# Design review: a minibinder for a gamma-butyrobetaine hydroxylase-like domain

The target was the gamma-butyrobetaine hydroxylase-like N-terminal domain-containing protein from the Terrabacteria group.

Target sequence: MADVFHRPTGWRILAERRVFEMTWDDAQVSEYAWEPFRRACPCAYCAGEGAYKGNVSADTTFTEKQTELKEVYAVGRYGLTPEWDDGHDTGIYTFKMLRRAAGLE

Starting binder sequence: SKRKKYVNAIIELLRRWKKRAEKEGIPFSIFFLNRAFGIKGLLRKMGLSDKEVKEIYDRIMKGVEELIEQGKPEFTADDVIKIVKKLQ

A model of the two together, with the target as the first chain:
């Protein structure tokens, strides 16, 4: 079947549940717990790239600030960047990645 | 020359990133911004000092930031290659 590109209609930081929530143009809702969300960061600092070794793995023990979601910014029409309390803000999560991670693709 | 070698290596990396971004179906600009630290890894592997790596990386990223500020946030691999060629 052909892929259909979906876009978010909104998102929220649900601090009491430590969840990032997204709503989509097909009326789906997805939730991302903060720690797994940080662990999935696609940036080279976290995930690595070529000769640059990443700093985050399944075994990484995060500090509290590293998994405290502070803010989320849109990046063009293709993704978003979370800003964490430790100042980390270099990961751009595409909407396609986020839908796949939530089982919506 | 040393400069020609690392400039050519960065250009080759950018071409590989272009192909990977196309395969994944995402804009090159997003792919690049996620992976830009990979340039540091490449340069260190080639034996450049931390000072040289920082200088080269910062010059590339400043050129990219200028593209974004001038209204080209969806810059291409060719745009970054042009920036890198100016390091020669």
């Amino acid at each position: 079947m052909a892929d259909v590109f979906h876009r978010p209609t909104g998102w929220r930081i649900l601090a009491e549940r430590r969840v990032f929530e997204m709503t989509w143009d097909d009326a789906q809702v997805s939730e991302y717990a903060w720690e797994p969300f940080r662990r999935a960061c696609p940036c080279a600092y976290c995930a690595g790239e070529g000769a640059y070794k990443g700093n985050v793995s399944a075994d990484t023990t995060f500090t509290e600030k590293q998994t405290e979601l502070k803010e989320v910014y849109a990046v063009g029409r293709y993704g978003l960047t979370p800003e964490w309390d430790d100042g980390h803000d270099t990961g751009i999560y595409t909407f396609k990645m986020l839908r796949r991670a939530a089982g919506l693709e | 020359s040393k400069r020609k070698k690392y400039v050519n290596a960065i250009i080759e990396l950018l071409r590989r990133w272009k192909k990977r971004a196309e395969k994944e179906g995402i804009p090159f600009s997003i792919f690049f911004l996620n992976r830009a630290f990979g340039i540091k890894g490449l340069l260190r592997k080639m034996g450049l000092s931390d000072k040289e790596v920082k200088e080269i990386y910062d010059r590339i990223m400043k050129g990219v930031e200028e593209l974004i500020e001038q209204g080209k946030p969806e810059f291409t691999a060719d745009d970054v290659i042009k920036i890198v060629k100016k390091l020669q």

Every gain, loss and unchanged result described here, like every structure, was estimated by computation rather than measured.

## Trial 1: Glu12→Lys

Glu12→Lys, in the binder's first helix, scored above the starting sequence and became the working design. Neither side chain made steady contact with the target, so the interface did not explain the gain. Reversing the charge may have suited the binder's own fold or its overall electrostatics.

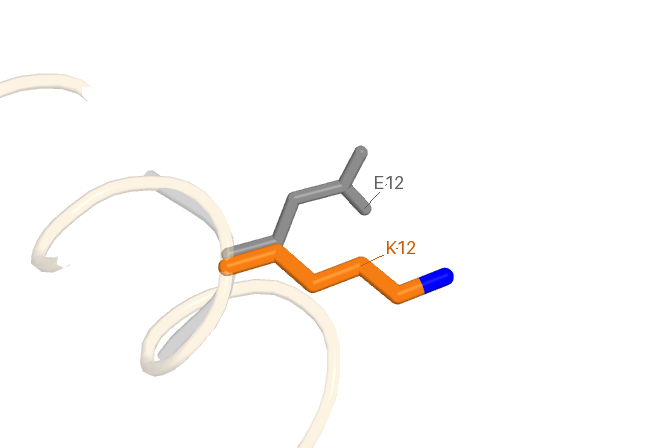
Glu12→Lys, with the old side chain gray and the new one orange; target residues, blue in close-ups, were too distant to draw. Here and below, any dashes link polar atoms that lie close in one sampled model; only those that persist from model to model count as bonds in the text.

## Trial 2: Lys2→Arg and Lys40→Ile

Together, Lys2→Arg and Lys40→Ile scored above the working design, and both were kept. In the second helix, Lys40 had only grazed target Tyr52, whereas isoleucine rested against it. A branched hydrocarbon suits an aromatic ring and plausibly helped, although Arg2, off the interface in the first helix, could also have contributed.

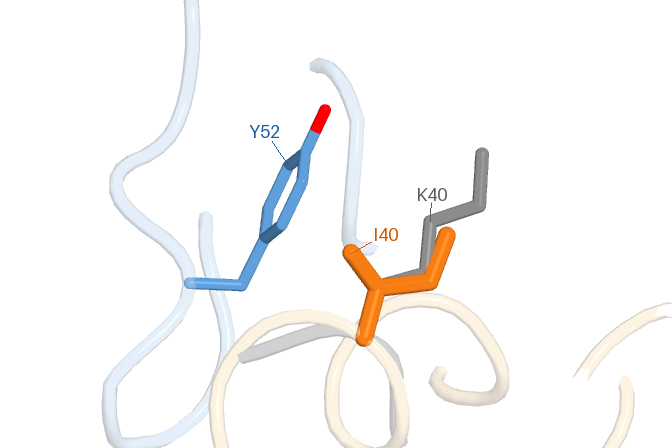
Lys40→Ile beside target Tyr52.

## Trial 3: Glu24→His and Ile30→Val

With Glu24→His and Ile30→Val, the binder scored far below the working design. The backbone of Glu24, in the first helix, had hydrogen-bonded to target Lys96, which histidine scarcely reached. In the second helix, Val30 still met target Tyr78 and Ile92 but, being a carbon smaller, may have filled that hydrophobic patch less well. Either replacement could have caused the drop, and neither was kept.

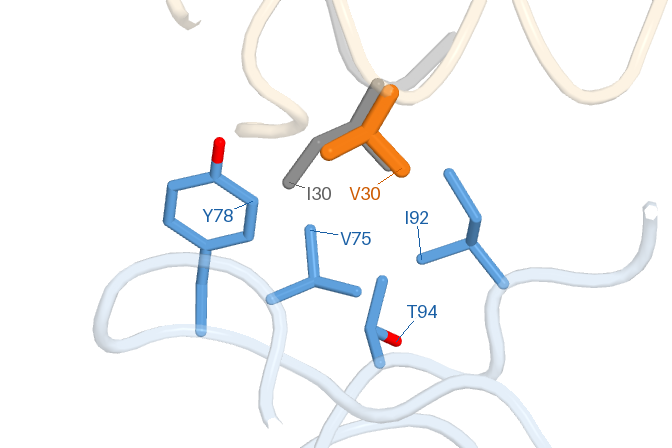
Ile30→Val with target Val75, Tyr78, Ile92 and Thr94.

## Trial 4: Arg35→Lys and Glu65→Lys

The pairing of Arg35→Lys and Glu65→Lys scored above the working design and was carried forward. Lys35, in the second helix, stayed against target Glu49 but lacked arginine's salt bridge, while binder Phe37 gained contact with target Ala44. Position 65, in the third helix, remained off the interface. Better seating of the second helix or the more positive overall charge might have outweighed the lost bridge.

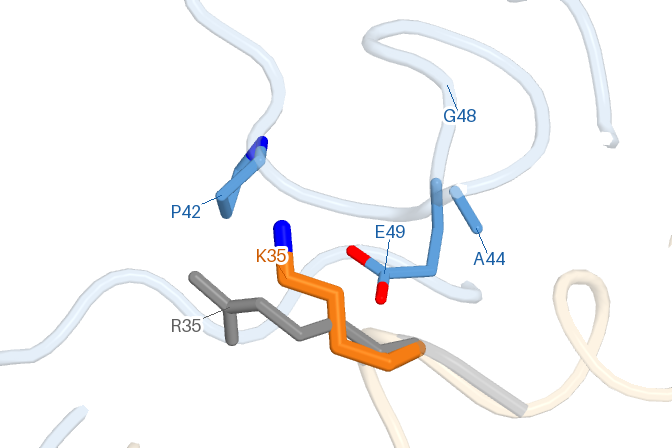
Arg35→Lys with target Pro42, Ala44, Gly48 and Glu49.

## Trial 5: Phe37→Tyr and Met61→Phe

Phe37→Tyr with Met61→Phe scored about level with the working design, which was retained. In the second helix, Tyr37 preserved the contacts with target Tyr45 and Tyr52 but not the one with Ala44. Position 61, in the third helix, had no lasting target contact in either form.

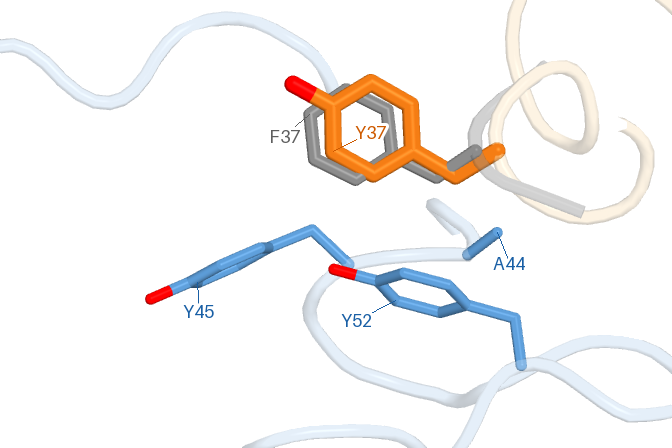
Phe37→Tyr with target Ala44, Tyr45 and Tyr52.

## Trial 6: Leu33→Met and Phe37→Tyr

Combining Leu33→Met and Phe37→Tyr left the score essentially unchanged, and the pair was set aside. Leu33, in the second helix, had leaned on target Ile92, whereas the more flexible methionine only brushed it and Thr90. Tyr37 held all of phenylalanine's contacts. Looser packing at position 33 appeared tolerable in this combination.

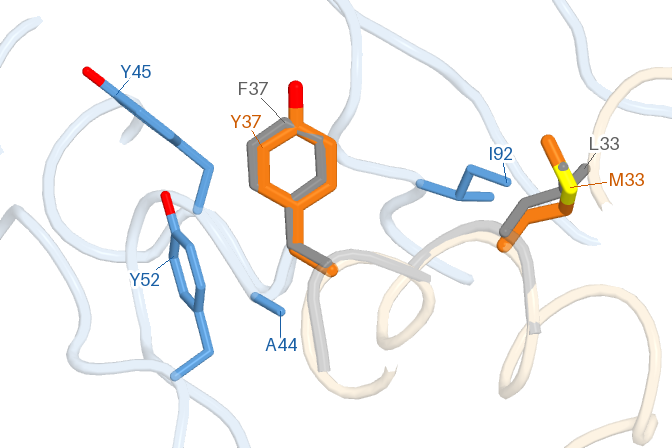
Leu33→Met and Phe37→Tyr with target Ala44, Tyr45, Tyr52 and Ile92.

## Trial 7: Arg20→Tyr and Ile30→Tyr

The variant carrying Arg20→Tyr and Ile30→Tyr scored far below the working design and was dropped. It could not be placed reliably on the target, so its contacts were unknown. Previously, Arg20 in the first helix had formed a salt bridge with target Glu49, and Ile30 had fitted against target Tyr78 and Ile92. Losing the charge, crowding the hydrophobic patch with a ring, or both could have been responsible.

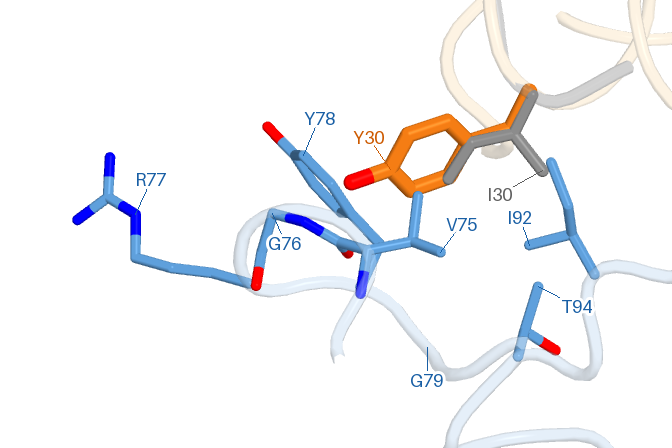
Ile30→Tyr, laid onto the earlier design's pose, with target residues including Val75, Tyr78, Ile92 and Thr94.

## Trial 8: Asn34→Trp

On its own, Asn34→Trp scored far below the working design and was rejected. Asn34, in the second helix, had lain against target Pro42 and Ile92, hydrogen-bonded to the Ile92 backbone, and bonded backbone to backbone with target Ala44. Tryptophan kept all of this and reached target Thr94 and Met97, while binder Lys35 gained a salt bridge with target Glu49. The contacts therefore did not explain the loss. The bulky ring may have strained a site better suited to a small polar residue.

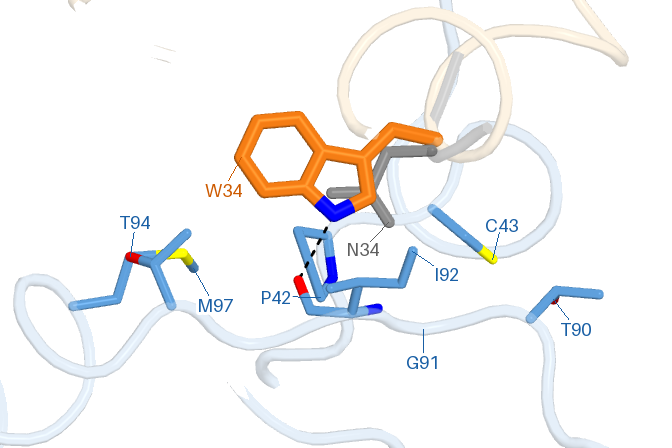
Asn34→Trp with target residues including Pro42, Ile92, Thr94 and Met97.

## Trial 9: Glu24→Tyr

Glu24→Tyr scored below the working design and was not kept. Glutamate had made marginal contact with target Lys96, and tyrosine found no steady partner. Binder Phe37 also lost target Ala44, although binder Lys35 gained a hydrogen bond to the backbone of target Gly48. Even a loosely placed negative charge may have been useful near Lys96, which would also fit trial 3.

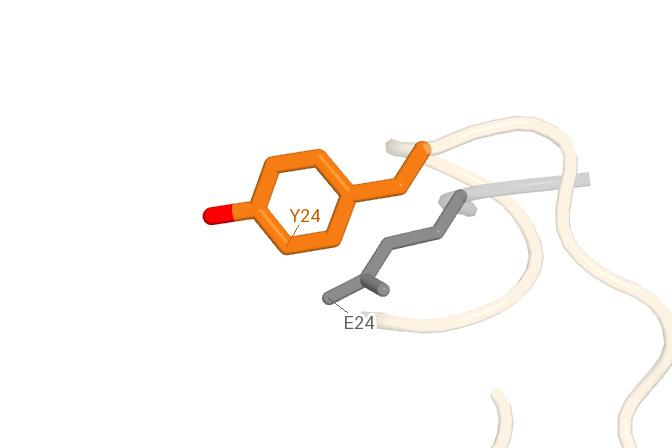
Glu24→Tyr, with no target residue near enough to draw.

## Trial 10: Glu74→Lys

After Glu74→Lys, the binder scored much the same, and the working design stood. This loop glutamate had only skimmed target Tyr78, and lysine made no consistent contact. Unlike in trial 1, the charge reversal brought no gain, suggesting that extra positive charge did not automatically help.

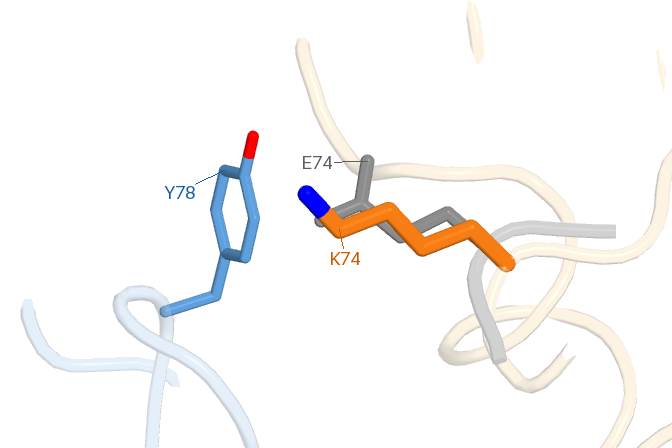
Glu74→Lys beside target Tyr78.

## Trial 11: Lys35→Asp and Lys45→Ala

Lys35→Asp and Lys45→Ala together scored below the working design and were discarded. Asp35 still lay against target Glu49, bringing like charges close. Further along the second helix, Ala45 nearly lost the contact that lysine had made with target Ala51. Repulsion and reduced packing were both plausible causes, and the trial did not separate them.

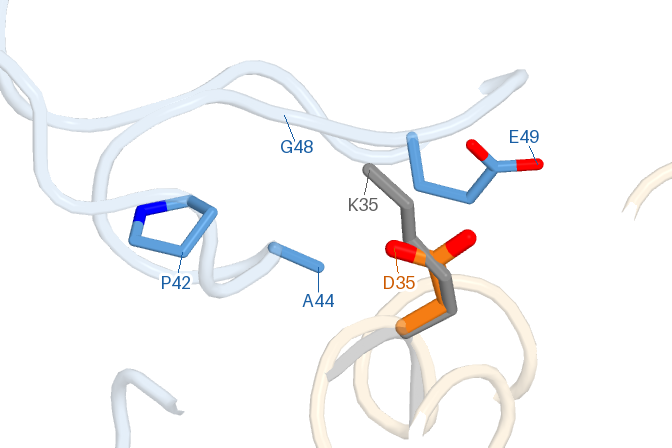
Lys35→Asp with target Pro42, Ala44, Gly48 and Glu49.

## Trial 12: Asn34→Met

The replacement Asn34→Met scored far below the working design and was not adopted. Methionine kept the backbone bond with target Ala44 and added contact with target Cys43, but its side chain could not donate a hydrogen bond to the Ile92 backbone. Binder Leu33 and Phe37 also lost their packing against target Ile92 and Ala44, respectively. With trial 8, this suggested that both size and polarity mattered at position 34.

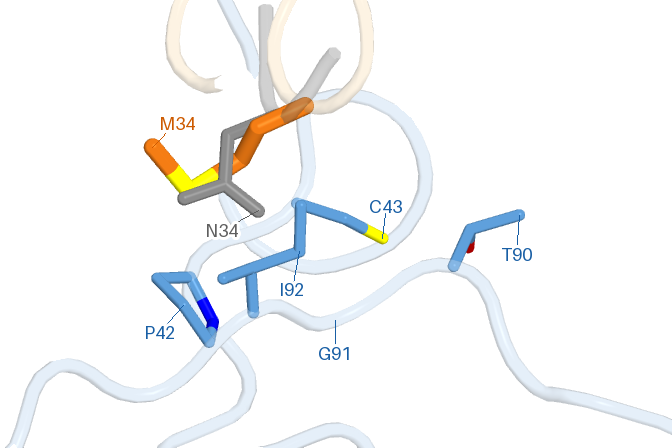
Asn34→Met with target Pro42, Cys43, Thr90, Gly91 and Ile92.

## Trial 13: Gly41→Val

With Gly41→Val, the score fell far below that of the working design, so glycine stayed. This second-helix residue had sat just within reach of target Ala51 and Tyr52. Valine pressed against Tyr52, but binder Ile40 lost its packing on that ring and binder Lys45 lost Ala51. The added side chain probably acted as a wedge, holding its neighbours off the target loop.

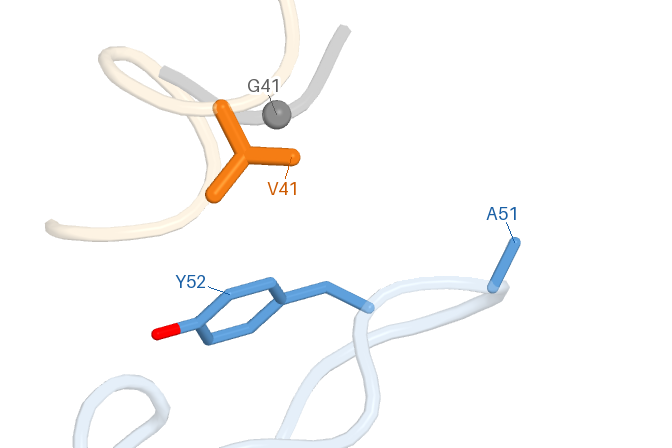
Gly41→Val beside target Ala51 and Tyr52.

## Trial 14: Lys45→Arg

Lys45→Arg scored on a par with the working design and was not taken forward. Both residues rested against target Ala51, so either long, positively charged side chain seemed able to supply this contact.

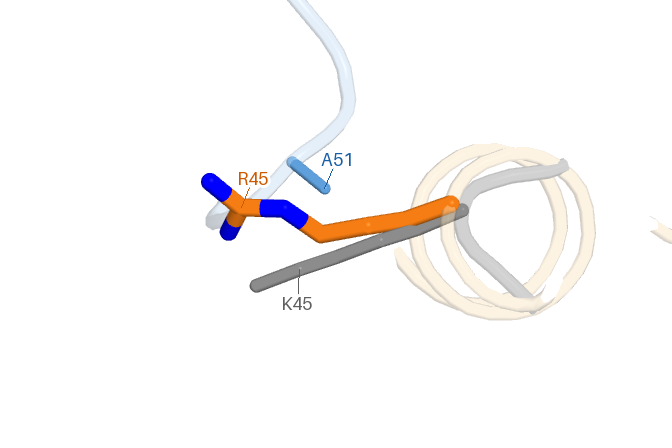
Lys45→Arg beside target Ala51.

## Trial 15: Asn34→Leu and Lys35→His

A binder with Asn34→Leu and Lys35→His scored below the working design, which remained in place. Leucine contacted target Pro42, Cys43, Gly91 and Ile92 and kept the backbone bond with Ala44, but lost the hydrogen bond to Ile92. His35 stayed against target Glu49 and added a hydrogen bond to it. The earlier losses at position 34 made leucine the likelier cause, although histidine was never tested alone.

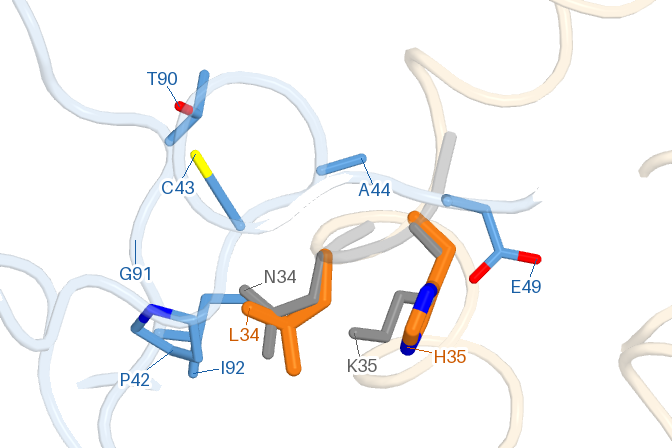
Asn34→Leu and Lys35→His with target residues including Pro42, Ala44, Glu49 and Ile92.

## Trial 16: Phe37→Tyr and Arg44→Ile

Phe37→Tyr paired with Arg44→Ile scored below the working design, and neither was retained. Tyr37 still met target Ala44, Tyr45 and Tyr52. Binder Arg44, in the second helix, had lightly touched target Tyr52, whereas isoleucine had no steady contact. Since Tyr37 had been tolerated before, position 44 was the more probable source of the loss.

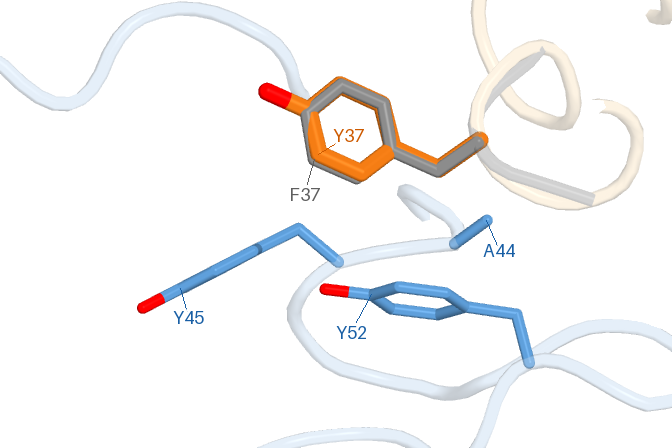
Phe37→Tyr near target Ala44, Tyr45 and Tyr52.

## Trial 17: Phe37→Tyr and Asp58→Lys

The combination of Phe37→Tyr and Asp58→Lys scored roughly even with the working design and did not replace it. Tyr37 again matched phenylalanine's contacts, and position 58, in the third helix, stayed off the interface with either charge.

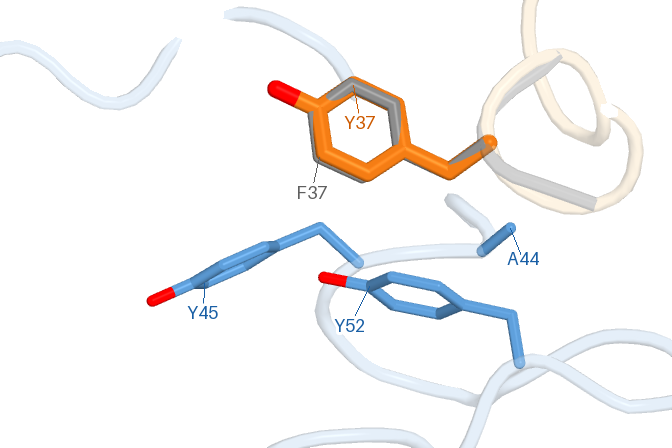
Phe37→Tyr alongside target Ala44, Tyr45 and Tyr52.

## Trial 18: Phe37→Tyr

Made alone, Phe37→Tyr scored about level with the working design, so phenylalanine remained. Both rings lay against target Ala44, Tyr45 and Tyr52, and the hydroxyl appeared to make little difference. This pointed to Arg44→Ile as the cause of the loss in trial 16, though arginine's faint contact hardly explained why.

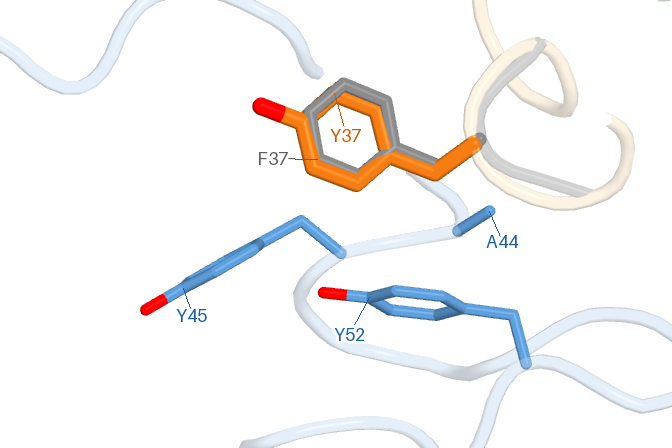
Phe37→Tyr shown with target Ala44, Tyr45 and Tyr52.

## Trial 19: Gly38→Lys and Leu42→Trp

Gly38→Lys with Leu42→Trp scored far below the working design and was rejected. The predicted arrangement was too uncertain to assign contacts. In the second helix, Gly38 had bordered target Ala44, Glu49 and Tyr52, and Leu42 had just reached target Ala51. Larger side chains may have lacked room there, but neither replacement could be singled out.

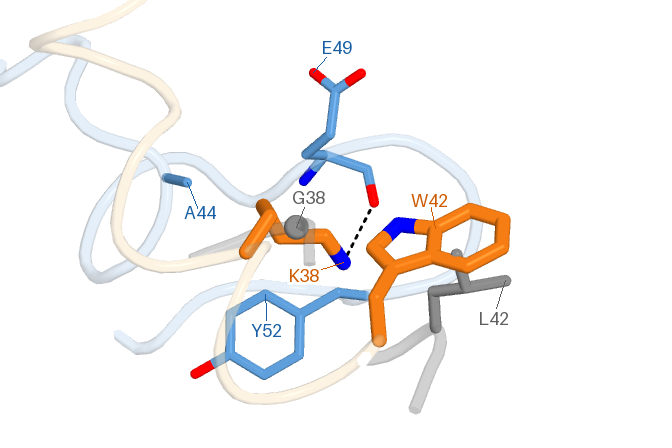
Gly38→Lys and Leu42→Trp with target Ala44, Glu49 and Tyr52.

## The final design

The best design came from trial 4 and carried Lys2→Arg, Glu12→Lys, Arg35→Lys, Lys40→Ile and Glu65→Lys. It scored far above the starting binder, and its interface was predicted with confidence.

Final binder sequence: SRRKKYVNAIIKLLRRWKKRAEKEGIPFSIFFLNKAFGIIGLLRKMGLSDKEVKEIYDRIMKGVKELIEQGKPEFTADDVIKIVKKLQ

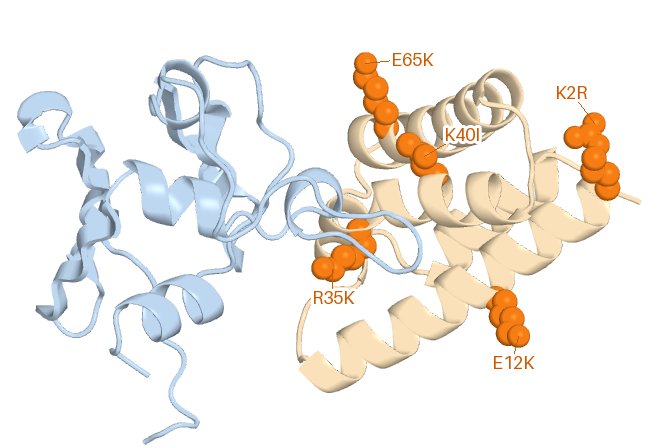
The final complex, with the target pale blue, the binder pale orange and the side chains that differ from the start as orange spheres.

## What the target wanted from a binder

The predictions favored an interface carried by the binder's second helix, with a small, polar asparagine at position 34 hydrogen-bonded to the backbone of target Ala44 and Ile92. Beside it, binder Pro27, Ile30 and Leu33 covered the hydrophobic patch at target Tyr78 and Ile92. Isoleucine was the safest choice at 30, although its alternatives were tried only alongside other replacements.

Along target Tyr45, Ala51 and Tyr52, the favored binder had phenylalanine or tyrosine at 37, a hydrophobic isoleucine at 40, glycine at 41, arginine at 44, and lysine or arginine at 45. Target Glu49 was met by a hydrogen bond from binder Trp17, a salt bridge from Arg20 and packing from Lys35. Away from the interface, lysine helped at position 12, but added positive charge did not help everywhere.

The predictions disfavored larger, more hydrophobic residues at 34, valine at 41 and tyrosine at 24. Paired replacements also cautioned against an acidic residue beside target Glu49, the loss of binder Arg20, and extra bulk at 38 and 42. Additional contacts were a poor guide on their own, since Trp34 made more than asparagine and still scored far below it.